The target is acylphosphatase from Roseibacillus.

Target sequence: MIARQTIFEGRVQGVGFRYSCKELAKGYDLTGSVENLPDGTVRLILQGEAHEIDEYLQDLSEESALAHHIKGSLTTPVEVDENRIGFLILK

Starting nanobody, numbered sequentially along the chain: QVQLVETGGGLVQAGGSLRLSCATSGFISGRYTLGWYRQAPGKERELVASIRTRYTIKYADSVKGRFTISRDNAKNTISLEMNSLKPDDTAVYYCNIEDRRNPGDTNWGQGTQVTVSS

Folding the sequences together gives this model.
Amino acid sequence: MIARQTIFEGRVQGVGFRYSCKELAKGYDLTGSVENLPDGTVRLILQGEAHEIDEYLQDLSEESALAHHIKGSLTTPVEVDENRIGFLILK
Amino acid sequence: QVQLVETGGGLVQAGGSLRLSCATSGFISGRYTLGWYRQAPGKERELVASIRTRYTIKYADSVKGRFTISRDNAKNTISLEMNSLKPDDTAVYYCNIEDRRNPGDTNWGQGTQVTVSS
């Protein structure tokens, strides 16, 4: 059980990106959240087994519907939240 | 709709090996459960092996240690390597894909015959 944050840059707000993240999460054994940040980026939190997170992020980056909107991303480890349930869109 | 095409079946002597391949018409990833099933005459179709992520793999007890399922995302294929084949492995083998986001939304291939002679 680990947690990772990914910050996405590009045309990632106002294009259905957060909804796509939530729909994709239904296919993986992960909890987490996605939110728009005031600087125009999107913050994705994924919590679960490392191979689930890795395959989620690869799937997202290769899915043609929104992948071309991403100009950059940075994934970093964050602390596990043991109280996290499901996958939420936070704003 | 994703289409599935199985290849690699045939006649083989007991103790031999075969490699089945399933080509998919669509993108595959860990959000799908991909599997091999088999059906012998007069029997119900049964799960042989399934794969989701590299580490999310299941095998029927009857094939553990003899069969290996694998996935190649770049080629949109899954494979079943079958070793130490027995006459009881004789069946039509089917490839299957299920979308975990929509349980019950499954697609089947046409099947490929595997015949193991004693």

All structures and binding effects described here were predicted by computation, and none was measured.

The first variant changed the binder's glycine 30 to glutamate and threonine 56 to glutamate. The Gly30 backbone had hydrogen-bonded to target Tyr28 and Glu55, while Thr56 only grazed target His51 and Glu52. Predicted affinity decreased, and no reliable binding pose emerged. Two new carboxylates near an acidic surface may have been repelled, though neither mutation can be blamed alone.

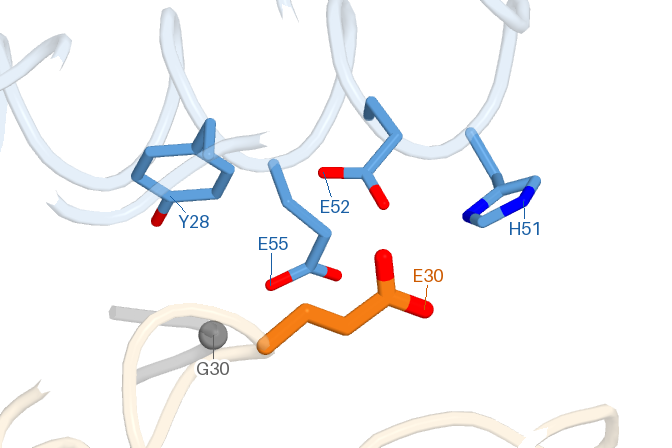
Glycine 30 to glutamate near target Tyr28 and Glu55, with the old side chain gray, the new one orange and target residues blue. These views use one predicted model apiece and draw its polar contacts as dashes; the text follows the consensus of the predictions, so the two can differ.

In CDR3 of the binder, arginine 100 to serine was paired with arginine 101 to histidine. Arg100 had formed a salt bridge with target Asp29 and lain against target Gly27, hydrogen-bonding to its backbone; Arg101 had rested on target Lys26. By the model, this variant was far less likely to bind. It had no dependable pose, perhaps because the loop had given up two long, charged side chains at once.

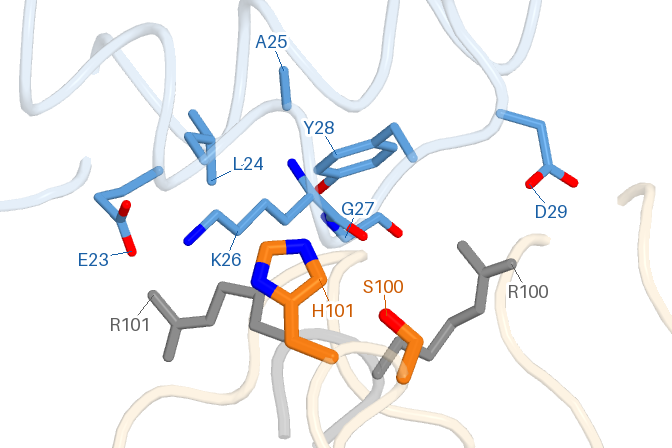
Arginine 100 to serine and arginine 101 to histidine, overlaid on the earlier pose near target Lys26, Gly27 and Asp29.

Binder tyrosine 55 to threonine replaced a CDR2 ring that packed against target His51. Predicted affinity fell sharply, and the complex could not be modelled with confidence. A short, branched side chain probably could not cover the histidine as a flat ring did.

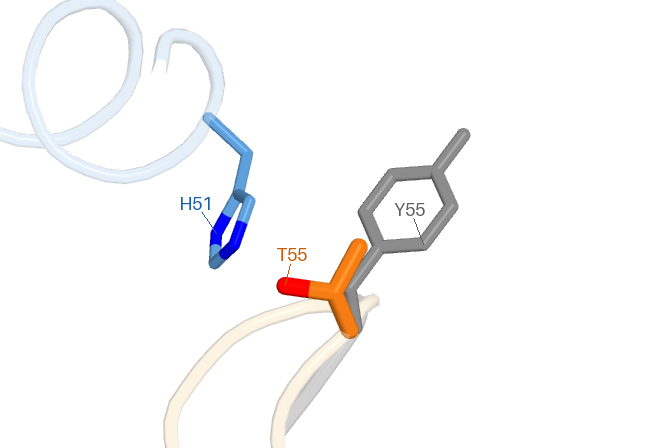
Tyrosine 55 to threonine, overlaid on the earlier pose beside target His51.

Also in CDR2, arginine 52 to histidine came with arginine 54 to lysine. Binder Arg52 had made salt bridges to target Asp29 and Glu52 and a hydrogen bond to the target's Gly27 backbone. Arg54 had hydrogen-bonded to target Glu55 through its own backbone. The model judged binding much less likely and found no convincing pose. Lysine preserves both charge and backbone, so suspicion fell on the shorter, mostly neutral histidine, although this pair could not settle the matter.

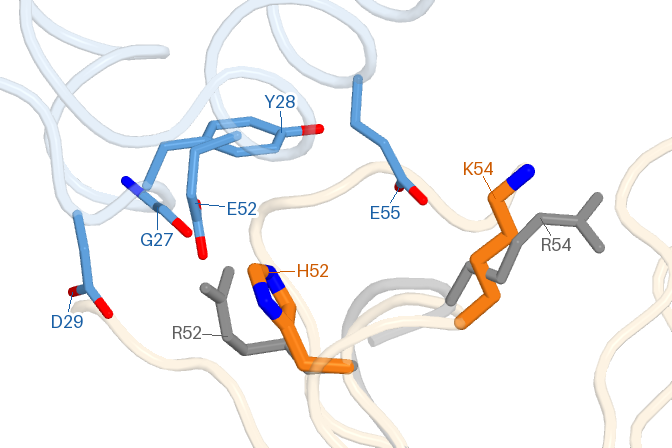
Arginine 52 to histidine and arginine 54 to lysine, overlaid on the earlier pose near target Asp29, Glu52 and Glu55.

Arginine 101 to tyrosine altered only the binder residue lying against target Lys26. A large drop in predicted affinity followed, with no settled pose. One packing contact hardly explained so much; the arginine's flexibility or its charge may have mattered too.

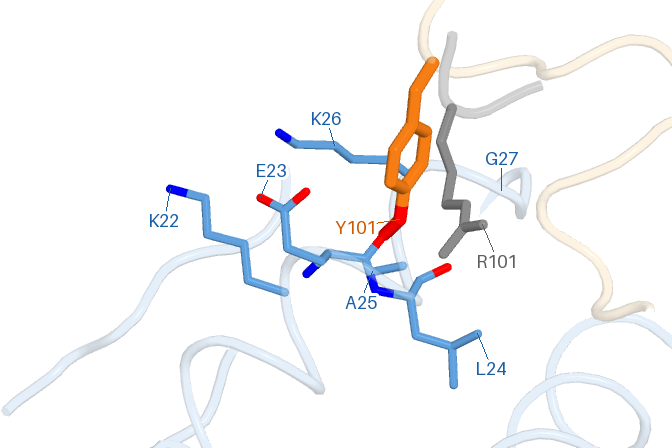
Arginine 101 to tyrosine near target Glu23, Leu24 and Lys26.

The next mutation was threonine 53 to arginine, where the binder had hydrogen-bonded to target His51 and packed against both it and Glu55. Binding became far less likely in the model, which could not place the variant reliably. Although positive charge might suit the neighboring glutamates, arginine was perhaps too large for the space.

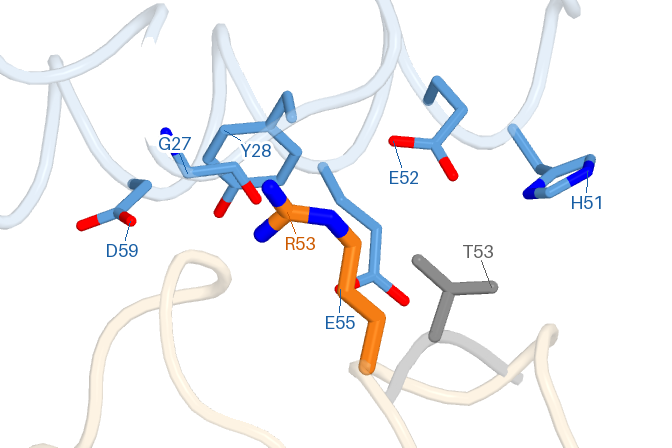
Threonine 53 to arginine, overlaid on the earlier pose near target His51, Glu52 and Glu55.

Tyrosine 55 to asparagine and threonine 56 to aspartate together changed the binder's ring on target His51 and its neighbor, which skimmed target His51 and Glu52. Predicted affinity decreased greatly, leaving no trustworthy pose. Losing the ring may have sufficed, as with threonine earlier, but an aspartate near target Glu52 could have added repulsion.

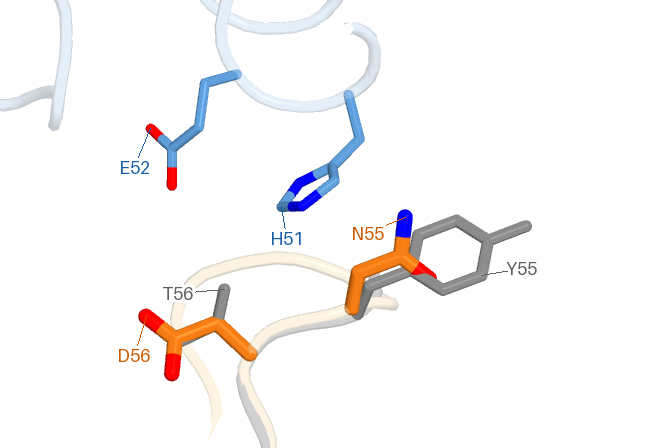
Tyrosine 55 to asparagine and threonine 56 to aspartate, overlaid on the earlier pose by target His51 and Glu52.

In CDR1, the binder's arginine 31 was changed to asparagine. It had packed against target Leu24, Gly27, Tyr28 and Asp59, made a backbone hydrogen bond to Tyr28, and formed salt bridges with Asp59 and Glu63. The variant was much less likely to bind, by the model, and its position on the target was uncertain. Asparagine presumably lacked both the length for that packing and the charge for the two carboxylates.

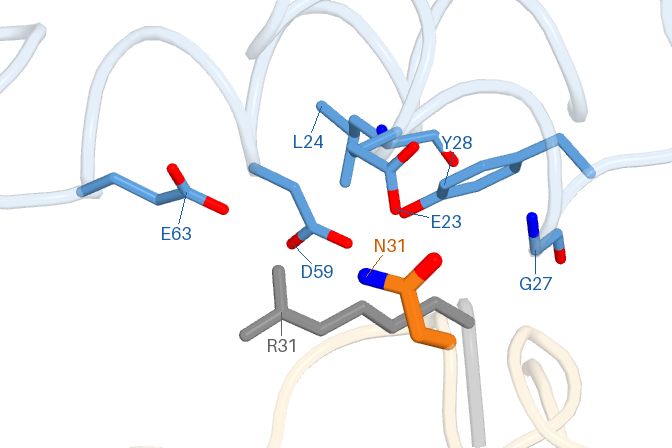
Arginine 31 to asparagine among target Leu24, Tyr28, Asp59 and Glu63.

Arginine 101 to tryptophan put a larger ring at the binder position that touched target Lys26. Computed affinity dropped steeply, and no credible pose was found. Together with the tyrosine result, this suggested that a rigid, uncharged ring was a poor substitute for arginine here.

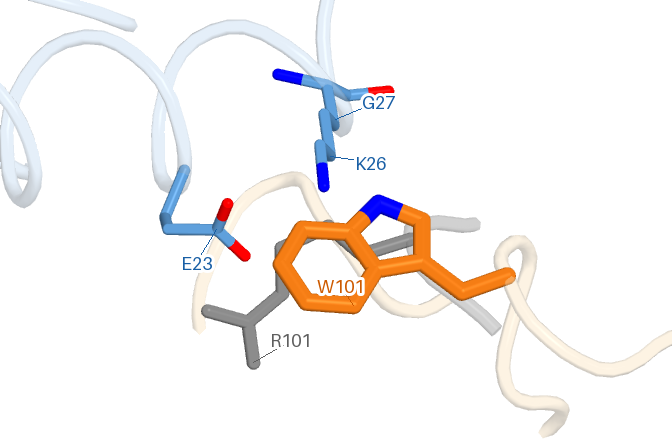
Arginine 101 to tryptophan near target Glu23, Lys26 and Gly27.

Threonine 53 to serine removed one methyl group from the binder residue that met target His51 and Glu55. The model rated this variant far less likely to bind and gave it no secure pose. Serine retains a hydroxyl, so the methyl may have supplied packing or steadied the loop. With both larger and smaller replacements faring badly, the position seemed to need a close fit.

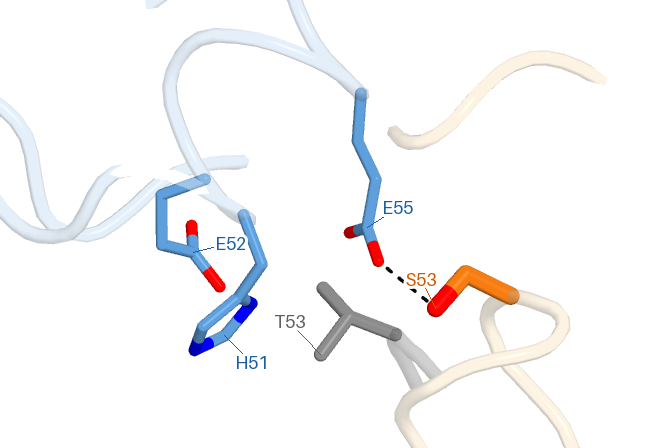
Threonine 53 to serine beside target His51, Glu52 and Glu55.

Serine 29 to lysine changed a binder CDR1 residue that touched and hydrogen-bonded to target Asp59. Predicted affinity increased, and the variant became the running best. Lys29 still lay against Asp59 and, in place of the hydrogen bond, formed a salt bridge with target Glu62, while binder Phe27 lost its contact with that glutamate. A long, positive side chain probably suited this acidic stretch of helix better than a short hydroxyl.

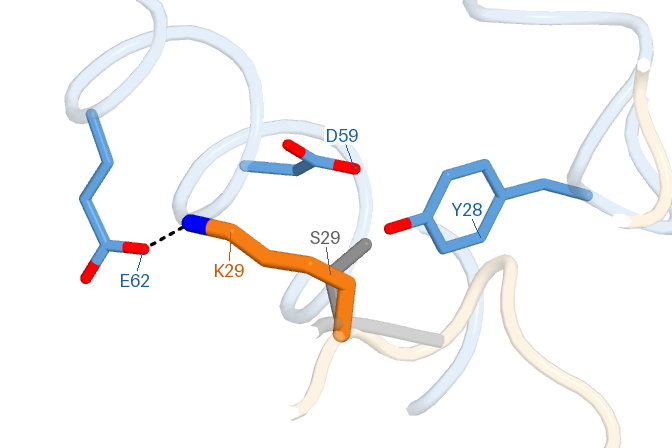
Serine 29 to lysine near target Tyr28, Asp59 and Glu62.

With Lys29 retained, the binder's phenylalanine 27 was changed to proline and threonine 33 to isoleucine. Neither residue had a steady target contact in the running best. The model found this variant more likely to bind, and both mutations were carried forward. Neither new side chain touched the target consistently, but binder Arg101 gained packing against target Leu24. Three hydrogen bonds disappeared: from the binder's Gly30 backbone to target Glu55, from binder Arg52 to the target's Gly27 backbone, and from binder Thr53 to target His51. These contacts did not explain the gain, which may have reflected a change in CDR1 shape caused by either mutation or both.

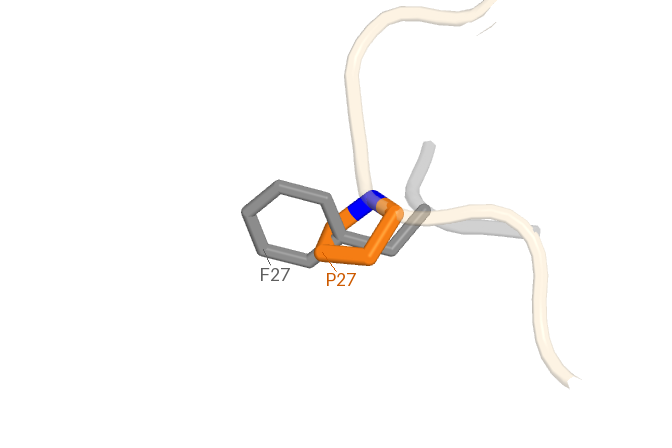
Phenylalanine 27 to proline, with no target residue near enough to be drawn.

On this new running best, lysine 29 to serine restored the binder's original residue at a position that now formed salt bridges with target Asp59 and Glu62. Predicted affinity decreased markedly, and no reliable pose remained. Serine had supported a pose in the starting design, so the remodelled loop may have come to depend more on the lysine's charge.

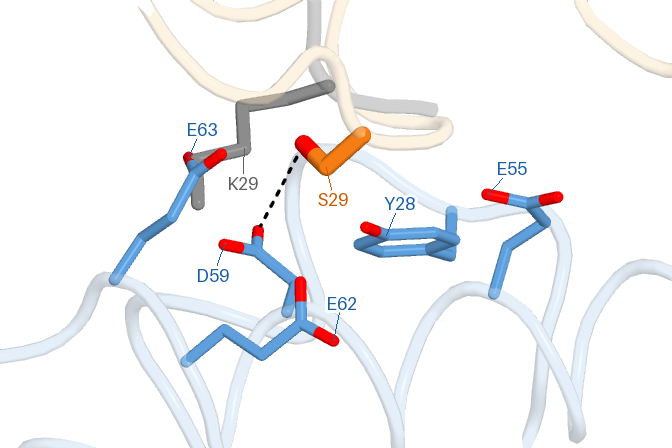
Lysine 29 to serine near target Asp59, Glu62 and Glu63.

Binder arginine 52 to methionine replaced the side chain bridging target Asp29 and Glu52. By the model, binding was far less likely, with no well-defined complex. Methionine is long and flexible but neutral, which pointed to the charged tip as the important feature.

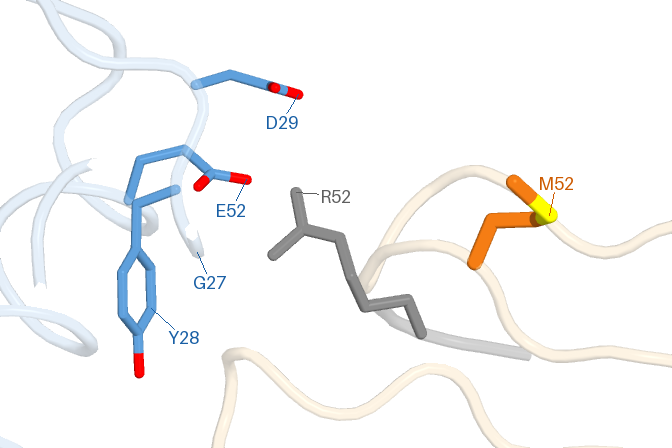
Arginine 52 to methionine, overlaid on the earlier pose near target Asp29 and Glu52.

Arginine 100 to aspartate reversed the binder's charge where it paired with target Asp29 and packed against and hydrogen-bonded to target Gly27. The predicted loss of affinity was large, and the pose was unresolved. Aspartate would probably repel Asp29, and it cannot donate a side-chain hydrogen bond to a backbone carbonyl.

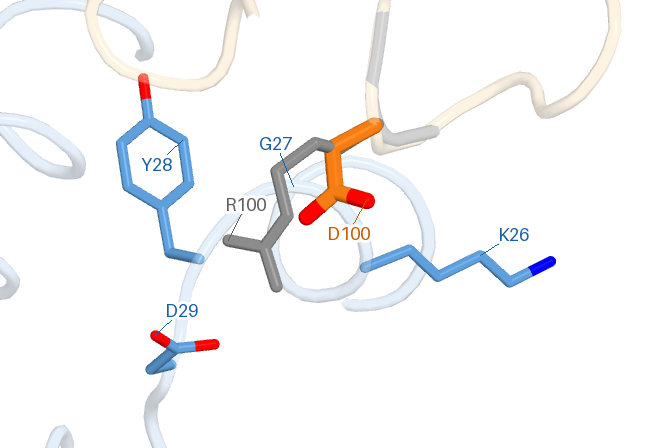
Arginine 100 to aspartate, overlaid on the earlier pose near target Gly27 and Asp29.

Arginine 52 to histidine was then tested alone, at the binder's link to target Asp29 and Glu52. The variant was much less likely to bind in the model and yielded no firm pose. Histidine was thus unfavorable even with Arg54 intact, probably because, like methionine, it offered no dependable positive charge.

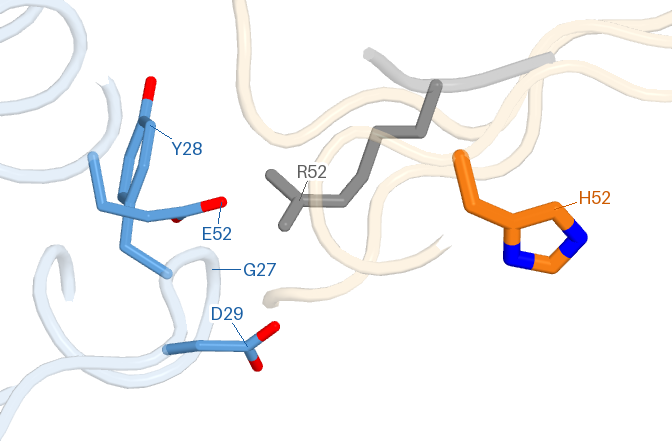
Arginine 52 to histidine, overlaid on the earlier pose beside target Asp29 and Glu52.

The best design overall combined serine 29 to lysine, phenylalanine 27 to proline and threonine 33 to isoleucine. It was predicted to be far more likely to bind than the starting nanobody, although confidence in its interface was only moderate.

Final sequence: QVQLVETGGGLVQAGGSLRLSCATSGPIKGRYILGWYRQAPGKERELVASIRTRYTIKYADSVKGRFTISRDNAKNTISLEMNSLKPDDTAVYYCNIEDRRNPGDTNWGQGTQVTVSS

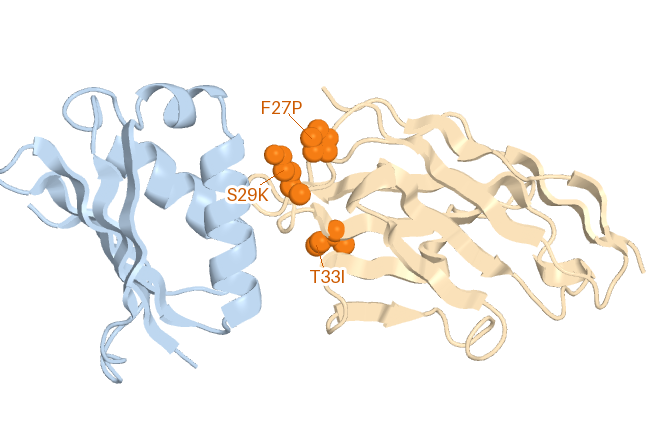
The final complex, with the target pale blue, the binder pale orange and the side chains that differ from the start as orange spheres.

For this largely acidic site, the predictions favored long, positive side chains at particular binder positions: Lys29 for target Asp59 and Glu62, Arg31 for target Asp59 and Glu63, Arg52 for target Asp29 and Glu52, and Arg100 for target Asp29 and the Gly27 backbone. They also favored packing from binder Arg31 on target Gly27 and Tyr28, from the binder's Tyr55 ring on target His51, and from binder Arg101 on target Leu24. Binder Pro27 and Ile33 were supported only as a pair, and Thr53 was preferred to both replacements tried, though it was not among the final design's main contacts. The predictions argued against neutralizing the salt-bridging residues, shrinking the binder's Tyr55, placing aromatic rings at position 101, or adding carboxylates opposite the target's own.